Side-chain changes in a minibinder against CheD

The site on CheD, a probable chemoreceptor glutamine deamidase, poses a mixed chemical problem. Its loops present hydrophobic side chains alongside polar backbone groups and charges, so a binder must cover nonpolar surface while compensating polar groups for the water they lose. Mutants of a 93-residue helical minibinder were each compared with the baseline, the best design up to that point. All structures and binding effects came from computation rather than measurement.

Target sequence: MSQAVNVGISDMKIVNVPNGLISYALGSCVGICIIDKAAKIAGMAHIMLPYNNNSDKSNVFKYADTGIDEMIRQMERLGGLRSRMIAKIAGGAKMFDIKGSSTIGNIGERNVAATKETLQKLKIKLFAEDVGLNYGRTITFDSVTGNLTIKSFGKDLKVI

Starting binder: SAAEDARRQVREVTRVLEFVIENKSADGADRLAAEIEDPELRANMQNILEYLAAQESREAFQTYLIDLIYSFVDASPVLPESVADDLAARVRQ

This is the structural model for those sequences.
């Protein structure tokens, strides 16, 4: 991996091999990494909310449903095929435990569920995940290997 | 009461997050976090501030802070969703 392109919150980037992708400081947000090795492209989206229920057109990458859909469409325009794409995801932590919190699940859990549902609807194989728990993650996606490296404060590096 | 506890916790965390937003830094926020009454929430907020302070770029710092704002507002039974958008906009200023 010769250069890591930064993917900020509510943002998406696609790179060509051998460039990598990095996204810092995922709390309840989910990083979605998709690679098509034959097309030699990789994408990463950093979404914050599960569904674009209000049809927000100002930034589709804020939401898992519209963000993943648009990333896949852009990868297809660059020669990607859904049948070859694999996904790896990370994030979705529970950052706060406030008295009287919702029983439906925290925003991190809802983001993970929406991500998985959207990938399934779009027929993208989910190959690996590192989600939930209660700490922030920084993720690096290697377009050469397809490895997703996860760094968390005070923890050993994890590769999935 | 549970309702009074929730309101206090929301005020305590809001105070810390607003301080960080206004100062564009986690520096000095530890004093406000130390005033959080619940020891579990206090320790959690202190760990969050430590991770914020460890971010090596303004972009990484802002990214985590925006994530925290949305997580906090979602966890807060008394805050409307629009509060997260308002606070997040202030981070980018």
């Amino acid at each position: 991996m010769s250069q890591a392109v930064n993917v900020g919150i509510s943002d998406m980037k696609i790179v060509n091999v051998p460039n990598g992708l990095i996204s810092y400081a995922l709390g309840s947000c989910v990083g979605i990494c998709i690679i098509d090795k034959a097309a030699k492209i990789a994408g990463m989206a950093h979404i914050m909310l599960p569904y674009n229920n209000n049809s927000d057109k100002s930034n589709v990458f804020k939401y898992a449903d519209t963000g993943i859909d648009e990333m896949i469409r852009q990868m297809e325009r660059l020669g990607g095929l859904r049948s070859r794409m694999i996904a790896k995801i990370a994030g979705g932590a529970k950052m706060f435990d406030i008295k009287g919190s919702s029983t439906i699940g925290n925003i991190g859990e809802r983001n993970v569920a929406a991500t998985k549902e959207t990938l399934q609807k779009l027929k993208i194989k989910l190959f690996a995940e590192d989600v939930g728990l209660n700490y922030g993650r920084t993720i690096t996606f290697d377009s050469v290997t397809g490895n997703l490296t996860i760094k968390s404060f005070g923890k050993d590096l994890k590769v999935i | 009461s549970a309702a009074e506890d929730a309101r206090r916790q929301v005020r305590e965390v809001t105070r810390v997050l607003e301080f960080v937003i206004e100062n564009k830094s986690a520096d000095g926020a530890d004093r406000l976090a130390a005033e959080i009454e619940d020891p579990e929430l206090r320790a959690n907020m202190q760990n969050i501030l430590e991770y914020l302070a460890a971010q090596e770029s303004r972009e990484a710092f802002q990214t985590y802070l925006i994530d925290l704002i949305y997580s906090f507002v979602d966890a807060s039974p008394v805050l409307p969703e629009s509060v997260a958008d308002d606070l997040a906009a202030r981070v980018r200023q």

Below, CheD residues are identified as the target's, and all others belong to the binder.

The first mutant was E59->R/D67->V/Y70->F, in helix 4. E59 had hydrogen-bonded to target N6, D67 to the backbone of target G27, S28 and C29, and Y70 had rested against target M48. Grafting these mutations onto the starting design greatly loosened its predicted grip. R59 had no stable partner, V67 made only nonpolar contacts, and F70 retained target M48. Loss of the aspartate's hydrogen bonds was a plausible cause, although it was not tested alone.

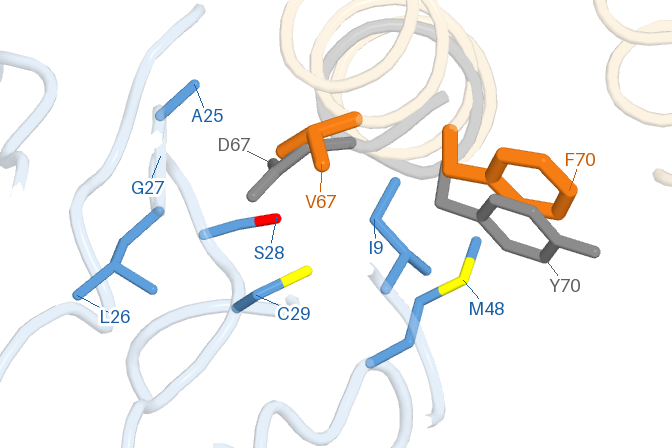
D67->V and Y70->F near target G27, S28, C29 and M48, with old side chains gray, new ones orange and target residues blue. Each close-up shows one of several predicted models, with close polar atoms joined by dashes; the discussion ignores those that don't recur across predictions.

In E50->I/Y51->R/A60->M, the original E50 had touched target F153 and A60 target Y24, while Y51 had lain against target A25, G136 and F153 and hydrogen-bonded to target T138. Compared with the baseline, this mutant showed essentially no change in predicted affinity and was not kept. I50 lost contact, M60 retained it, R51 engaged target N134 and Y135, and T63 met target A25. The gains may have offset the losses.

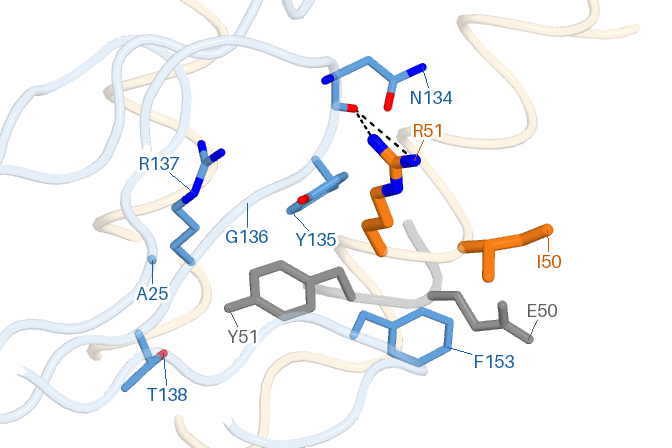
Y51->R and E50->I near target N134, Y135, T138 and F153.

S71->Y replaced a helix 4 serine that had hydrogen-bonded to target S28 and touched target M95 and F96. This mutant was predicted to bind far more loosely. The ring added contacts, including target I107, but D74 lost its hydrogen bond to that residue's backbone. Tyrosine probably needed more room than the site offered and displaced its neighbors.

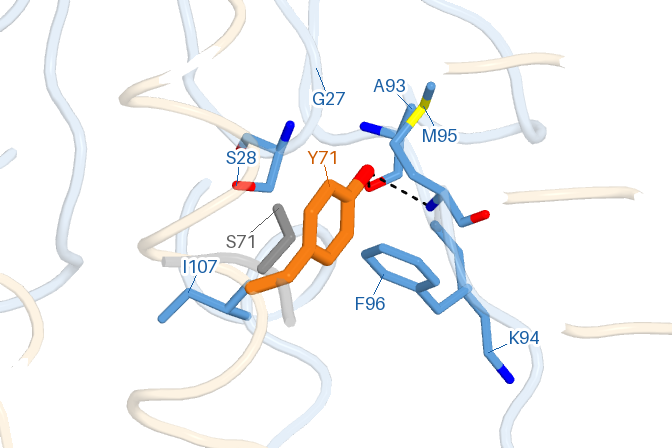
S71->Y among target S28, M95, F96 and I107.

A75->H altered an alanine late in helix 4 that had touched target I98 and bonded through its backbone to target S101. Introducing histidine loosened the modelled grip. H75 lay against target N106 instead, and the hydrogen bond between S71 and target S28 disappeared, suggesting that the ring could not occupy the alanine's place beside the loop.

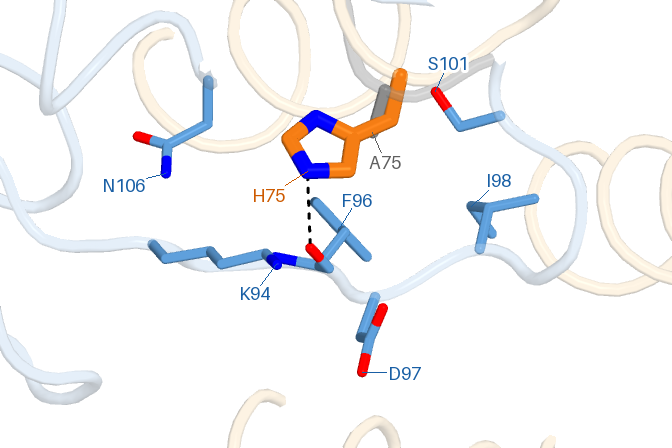
A75->H beside target I98, S101 and N106.

Q9->W/D67->H replaced both the loop-binding aspartate and a helix 1 glutamine that had touched target I98 and bonded to the backbone of target K99. Relative to the baseline, the mutant lost predicted affinity. W9 kept only the contact with target I98. H67 made broad contact and bonded to target G27 and H46, but no longer to target S28 or C29. A carboxylate probably suited that run of backbone amides better, though either mutation could have contributed.

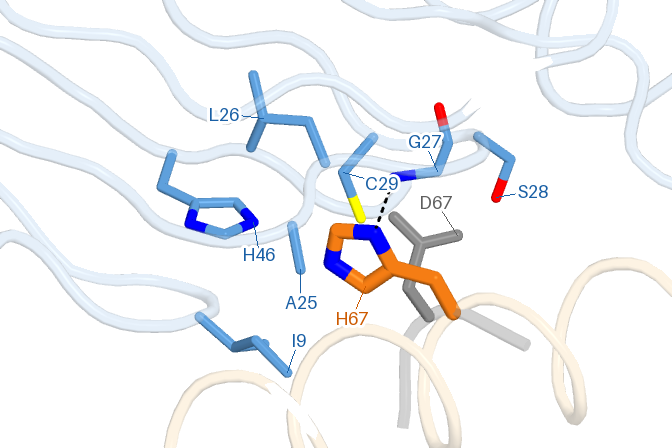
D67->H near target G27, S28, C29 and H46.

I66->G removed a helix 4 side chain that had leaned on target I9. The resulting binder was expected to bind much more loosely. Glycine scarcely reached target I9, and the penalty likely reflected both lost hydrophobic burial and glycine's tendency to destabilize helices.

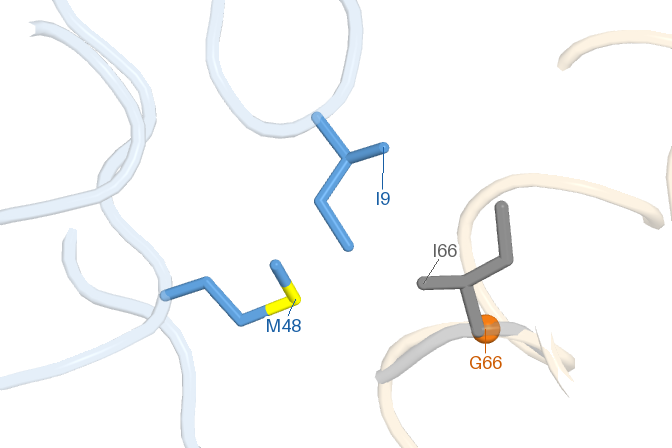
I66->G with target I9 and M48.

In A2->L/L41->I, A2 in helix 1 had only grazed target K99, and L41 in helix 3 had contacted target I98. Adding the pair left the predicted grip about the same, and the baseline stood. L2 settled against target K99 as D5 and A6 lost it, while I41 and Q9 no longer rested on target I98. These peripheral contacts appeared exchangeable.

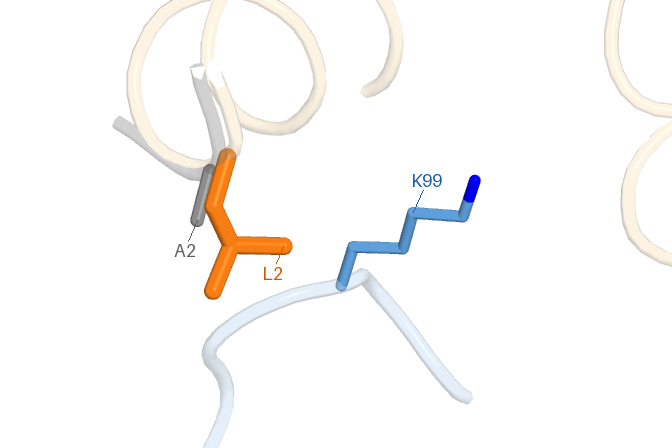
A2->L beside target K99.

Y51->I replaced the helix 3 tyrosine that had spanned target A25, G136, T138 and F153. Against the baseline, this binder showed a loss of computed affinity. Only the contact with target F153 survived. Isoleucine presumably lacked the reach and hydrogen bonding that tyrosine, and the earlier arginine, could supply.

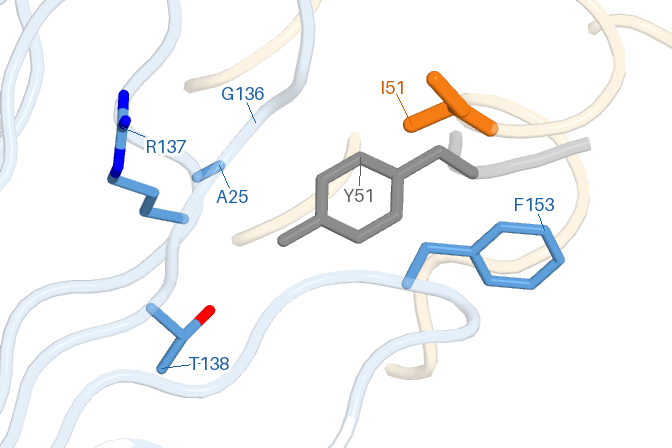
Y51->I near target A25, G136, T138 and F153.

A75->E changed the alanine beside target I98 and S101 to an acid. The mutant was modelled as binding more loosely, although E75 touched target F96 and I98 and hydrogen-bonded to target S101. The contacts did not explain the loss. Partial burial of a charge was one possibility, and the histidine result also suggested a preference for a small residue.

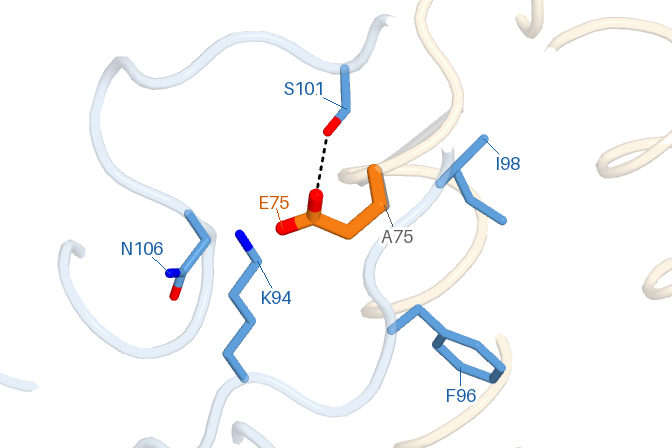
A75->E among target F96, I98 and S101.

Y64->T shortened a helix 4 residue that had rested on target A25 and M95. Grafting it onto the baseline improved the predicted grip, and this mutant became the baseline. T64 hardly reached target A25, but Y51 now met target M95, M45 met target F96, and N44 bonded to the backbone of target D97. Removing the ring may have relieved crowding and let helix 3 settle against the loop.

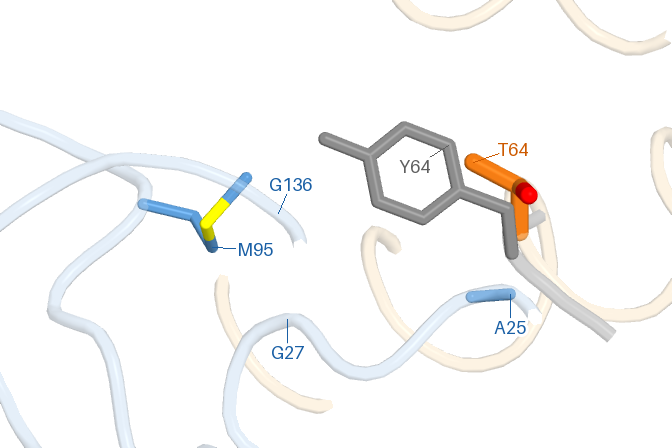
Y64->T near target A25, G27, M95 and G136.

In L41->M/S71->T/R92->H, L41 had contacted target I98, S71 had sat among target S28, M95 and F96, and R92 in helix 5 had brushed target I9. Compared with the new baseline, the mutant showed a large loss of predicted affinity. M41 and T71 kept their partners, H92 had none, and D85 lost its salt bridge to target K62. Threonine's extra methyl group may have crowded position 71, but the individual effects were unresolved.

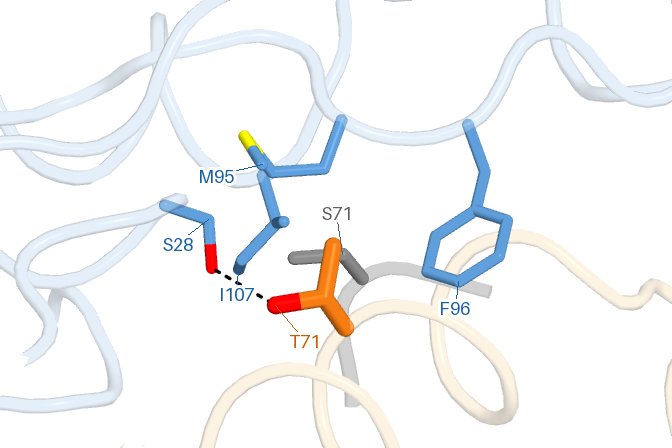
S71->T among target S28, M95, F96 and I107.

S71->A removed the hydroxyl that had bonded to target S28. This mutant was predicted to bind much like the baseline and was not adopted. A71 still touched target F96. Small size therefore seemed to matter more here than the hydrogen bond.

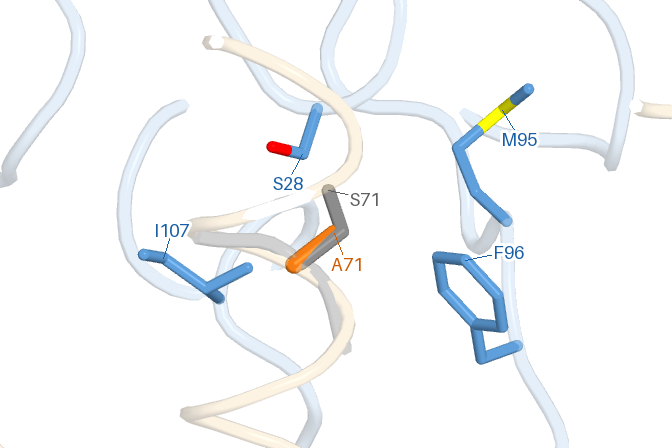
S71->A with target S28, M95 and F96.

In N44->R/L68->Y/Y70->Q, N44 had bonded to the backbone of target M95 and D97, L68 had covered target M95 and F96, and Y70 had touched target M48. Together the mutations sharply loosened the computed grip. No reliable bound arrangement emerged, so new contacts could not be assigned. Larger residues at positions 44 and 68 may have obstructed the target loop.

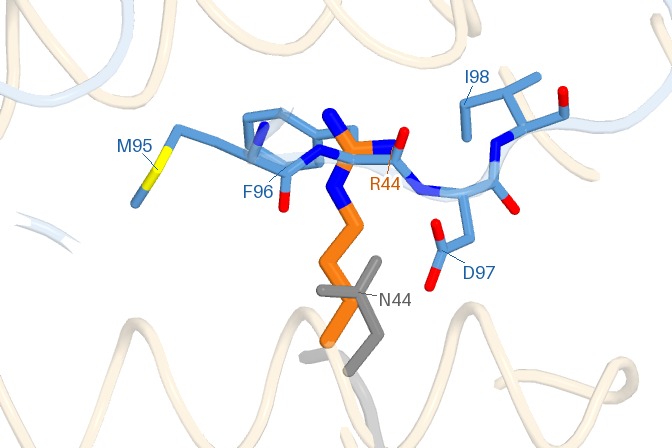
N44->R near target M95, F96, D97 and I98, with the mutant superimposed on the baseline's pose.

A6->V/S71->A/P77->G combined loss of the hydroxyl facing target S28 with changes to A6 in helix 1 and P77 after helix 4, both of which had only skimmed the loop around target K99. Relative to the baseline, this binder gained predicted affinity, and all three mutations were carried forward. V6 met target G100, Q9 regained target I98, and the S76 backbone bonded to target S101. Since S71->A alone had been neutral, the gain probably involved valine's added surface, glycine's flexibility, or both.

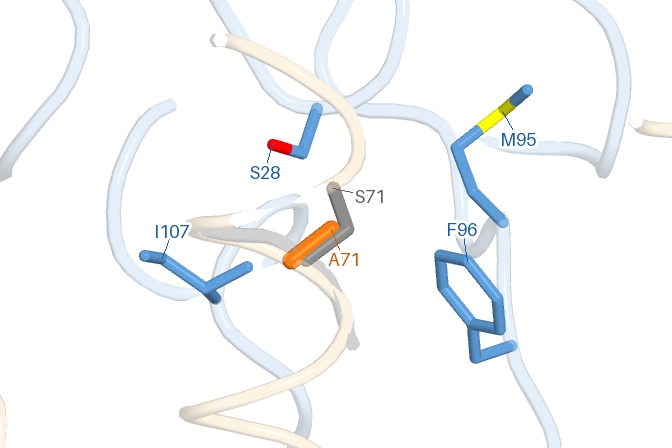
S71->A beside target S28, M95, F96 and I107.

In Y51->Q/D74->M, Y51 had contacted target M95, G136 and F153, while D74 in helix 4 had bonded to the backbone of target I107 and paired with target R110. The mutant was expected to bind more loosely. Q51 kept target F153 and bonded to the backbone of target G136, and M74 lay against target L49 and I107. Losing the salt bridge, the aromatic surface, or both could have accounted for the decline.

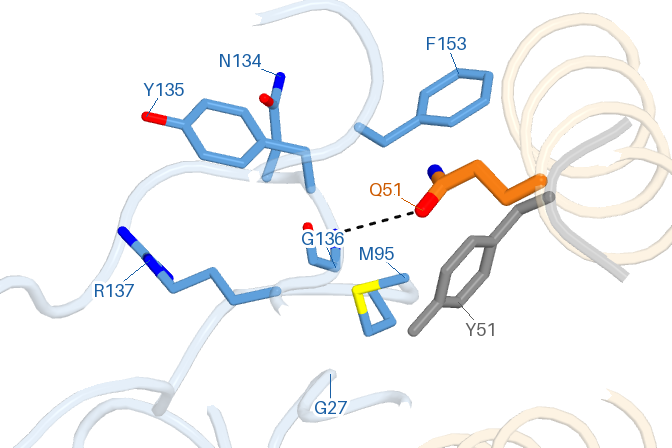
Y51->Q near target M95, G136 and F153.

In E40->W/T63->K/A71->S, E40 in helix 3 had formed a salt bridge with target K99, T63 in helix 4 had touched target I9 and A25, and A71 had touched target F96. Placing these mutations on the baseline greatly weakened its predicted grip. The binder docked differently, with W40 against target K94, D97 and N134, and K63 only grazing target N6. Serine had been tolerated at position 71, making the other two mutations the likelier causes.

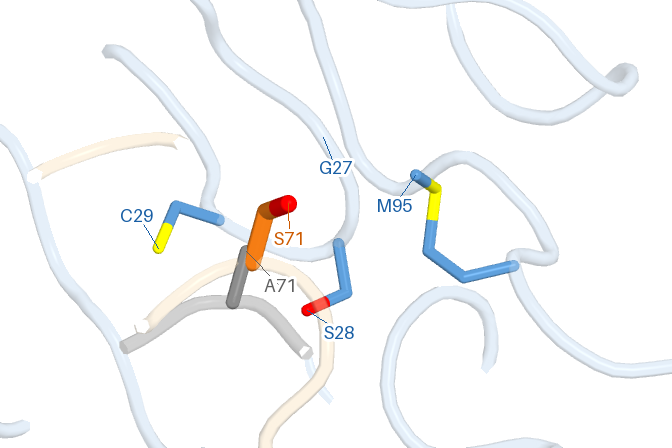
A71->S near target G27, S28, C29 and M95, with the baseline binder superimposed on the mutant's pose.

T64->Y/L68->A restored tyrosine where threonine had scarcely reached target A25, and trimmed the leucine one helical turn away that had covered target M95 and F96. In comparison with the baseline, the mutant showed a gain in predicted affinity and replaced it. Y64 now spread across target A25, L26, G27, M95 and G136, while A68 made little contact. Because removing this tyrosine had helped when L68 was present, the two large residues may have competed for space around target M95. L68->A was not tested alone.

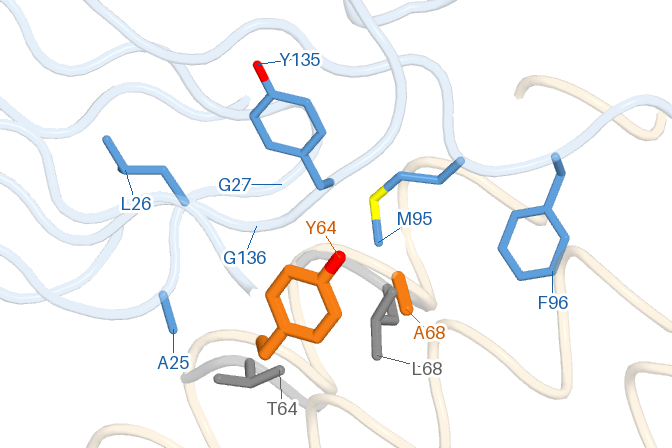
T64->Y and L68->A near target A25, L26, G27, M95, F96 and G136.

This last mutant was the best design overall and was predicted to bind far better than the start, from which it differed by A6->V/L68->A/S71->A/P77->G. Its interface was modelled with confidence.

Final binder: SAAEDVRRQVREVTRVLEFVIENKSADGADRLAAEIEDPELRANMQNILEYLAAQESREAFQTYLIDAIYAFVDASGVLPESVADDLAARVRQ

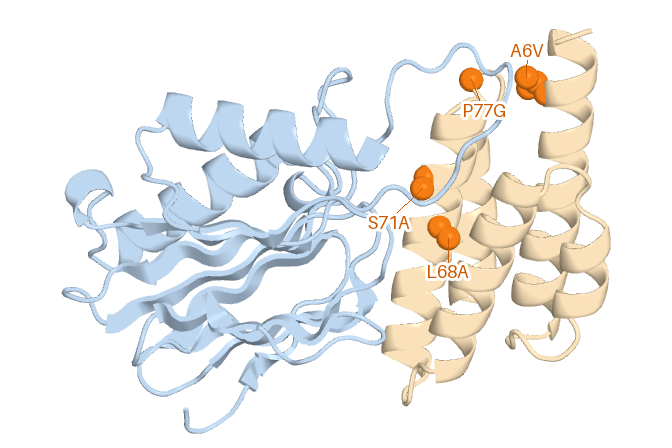
The final complex, with CheD pale blue, the binder pale orange and side chains that differ from the start as orange spheres.

Overall, the predictions favored an interface carried by helix 4, with an aspartate at position 67 facing the backbone of target G27, S28 and C29, and another at 74 beside target I107 and R110, although both were changed only alongside other residues. They favored a hydrophobic side chain at 66 against target I9 and, on helix 3, a long residue such as tyrosine at 51 near target G136 and F153. Tyrosine at 64 fared best with alanine at 68. Small residues suited positions 71 and 75, and valine at 6 with glycine at 77 accompanied a closer fit to the loop around target G100. The predictions disfavored glycine at 66, isoleucine at 51, bulk at 71, bulk or charge at 75, and large residues at both 64 and 68. Around target M95 and F96, leaving room appeared to matter as much as adding contact.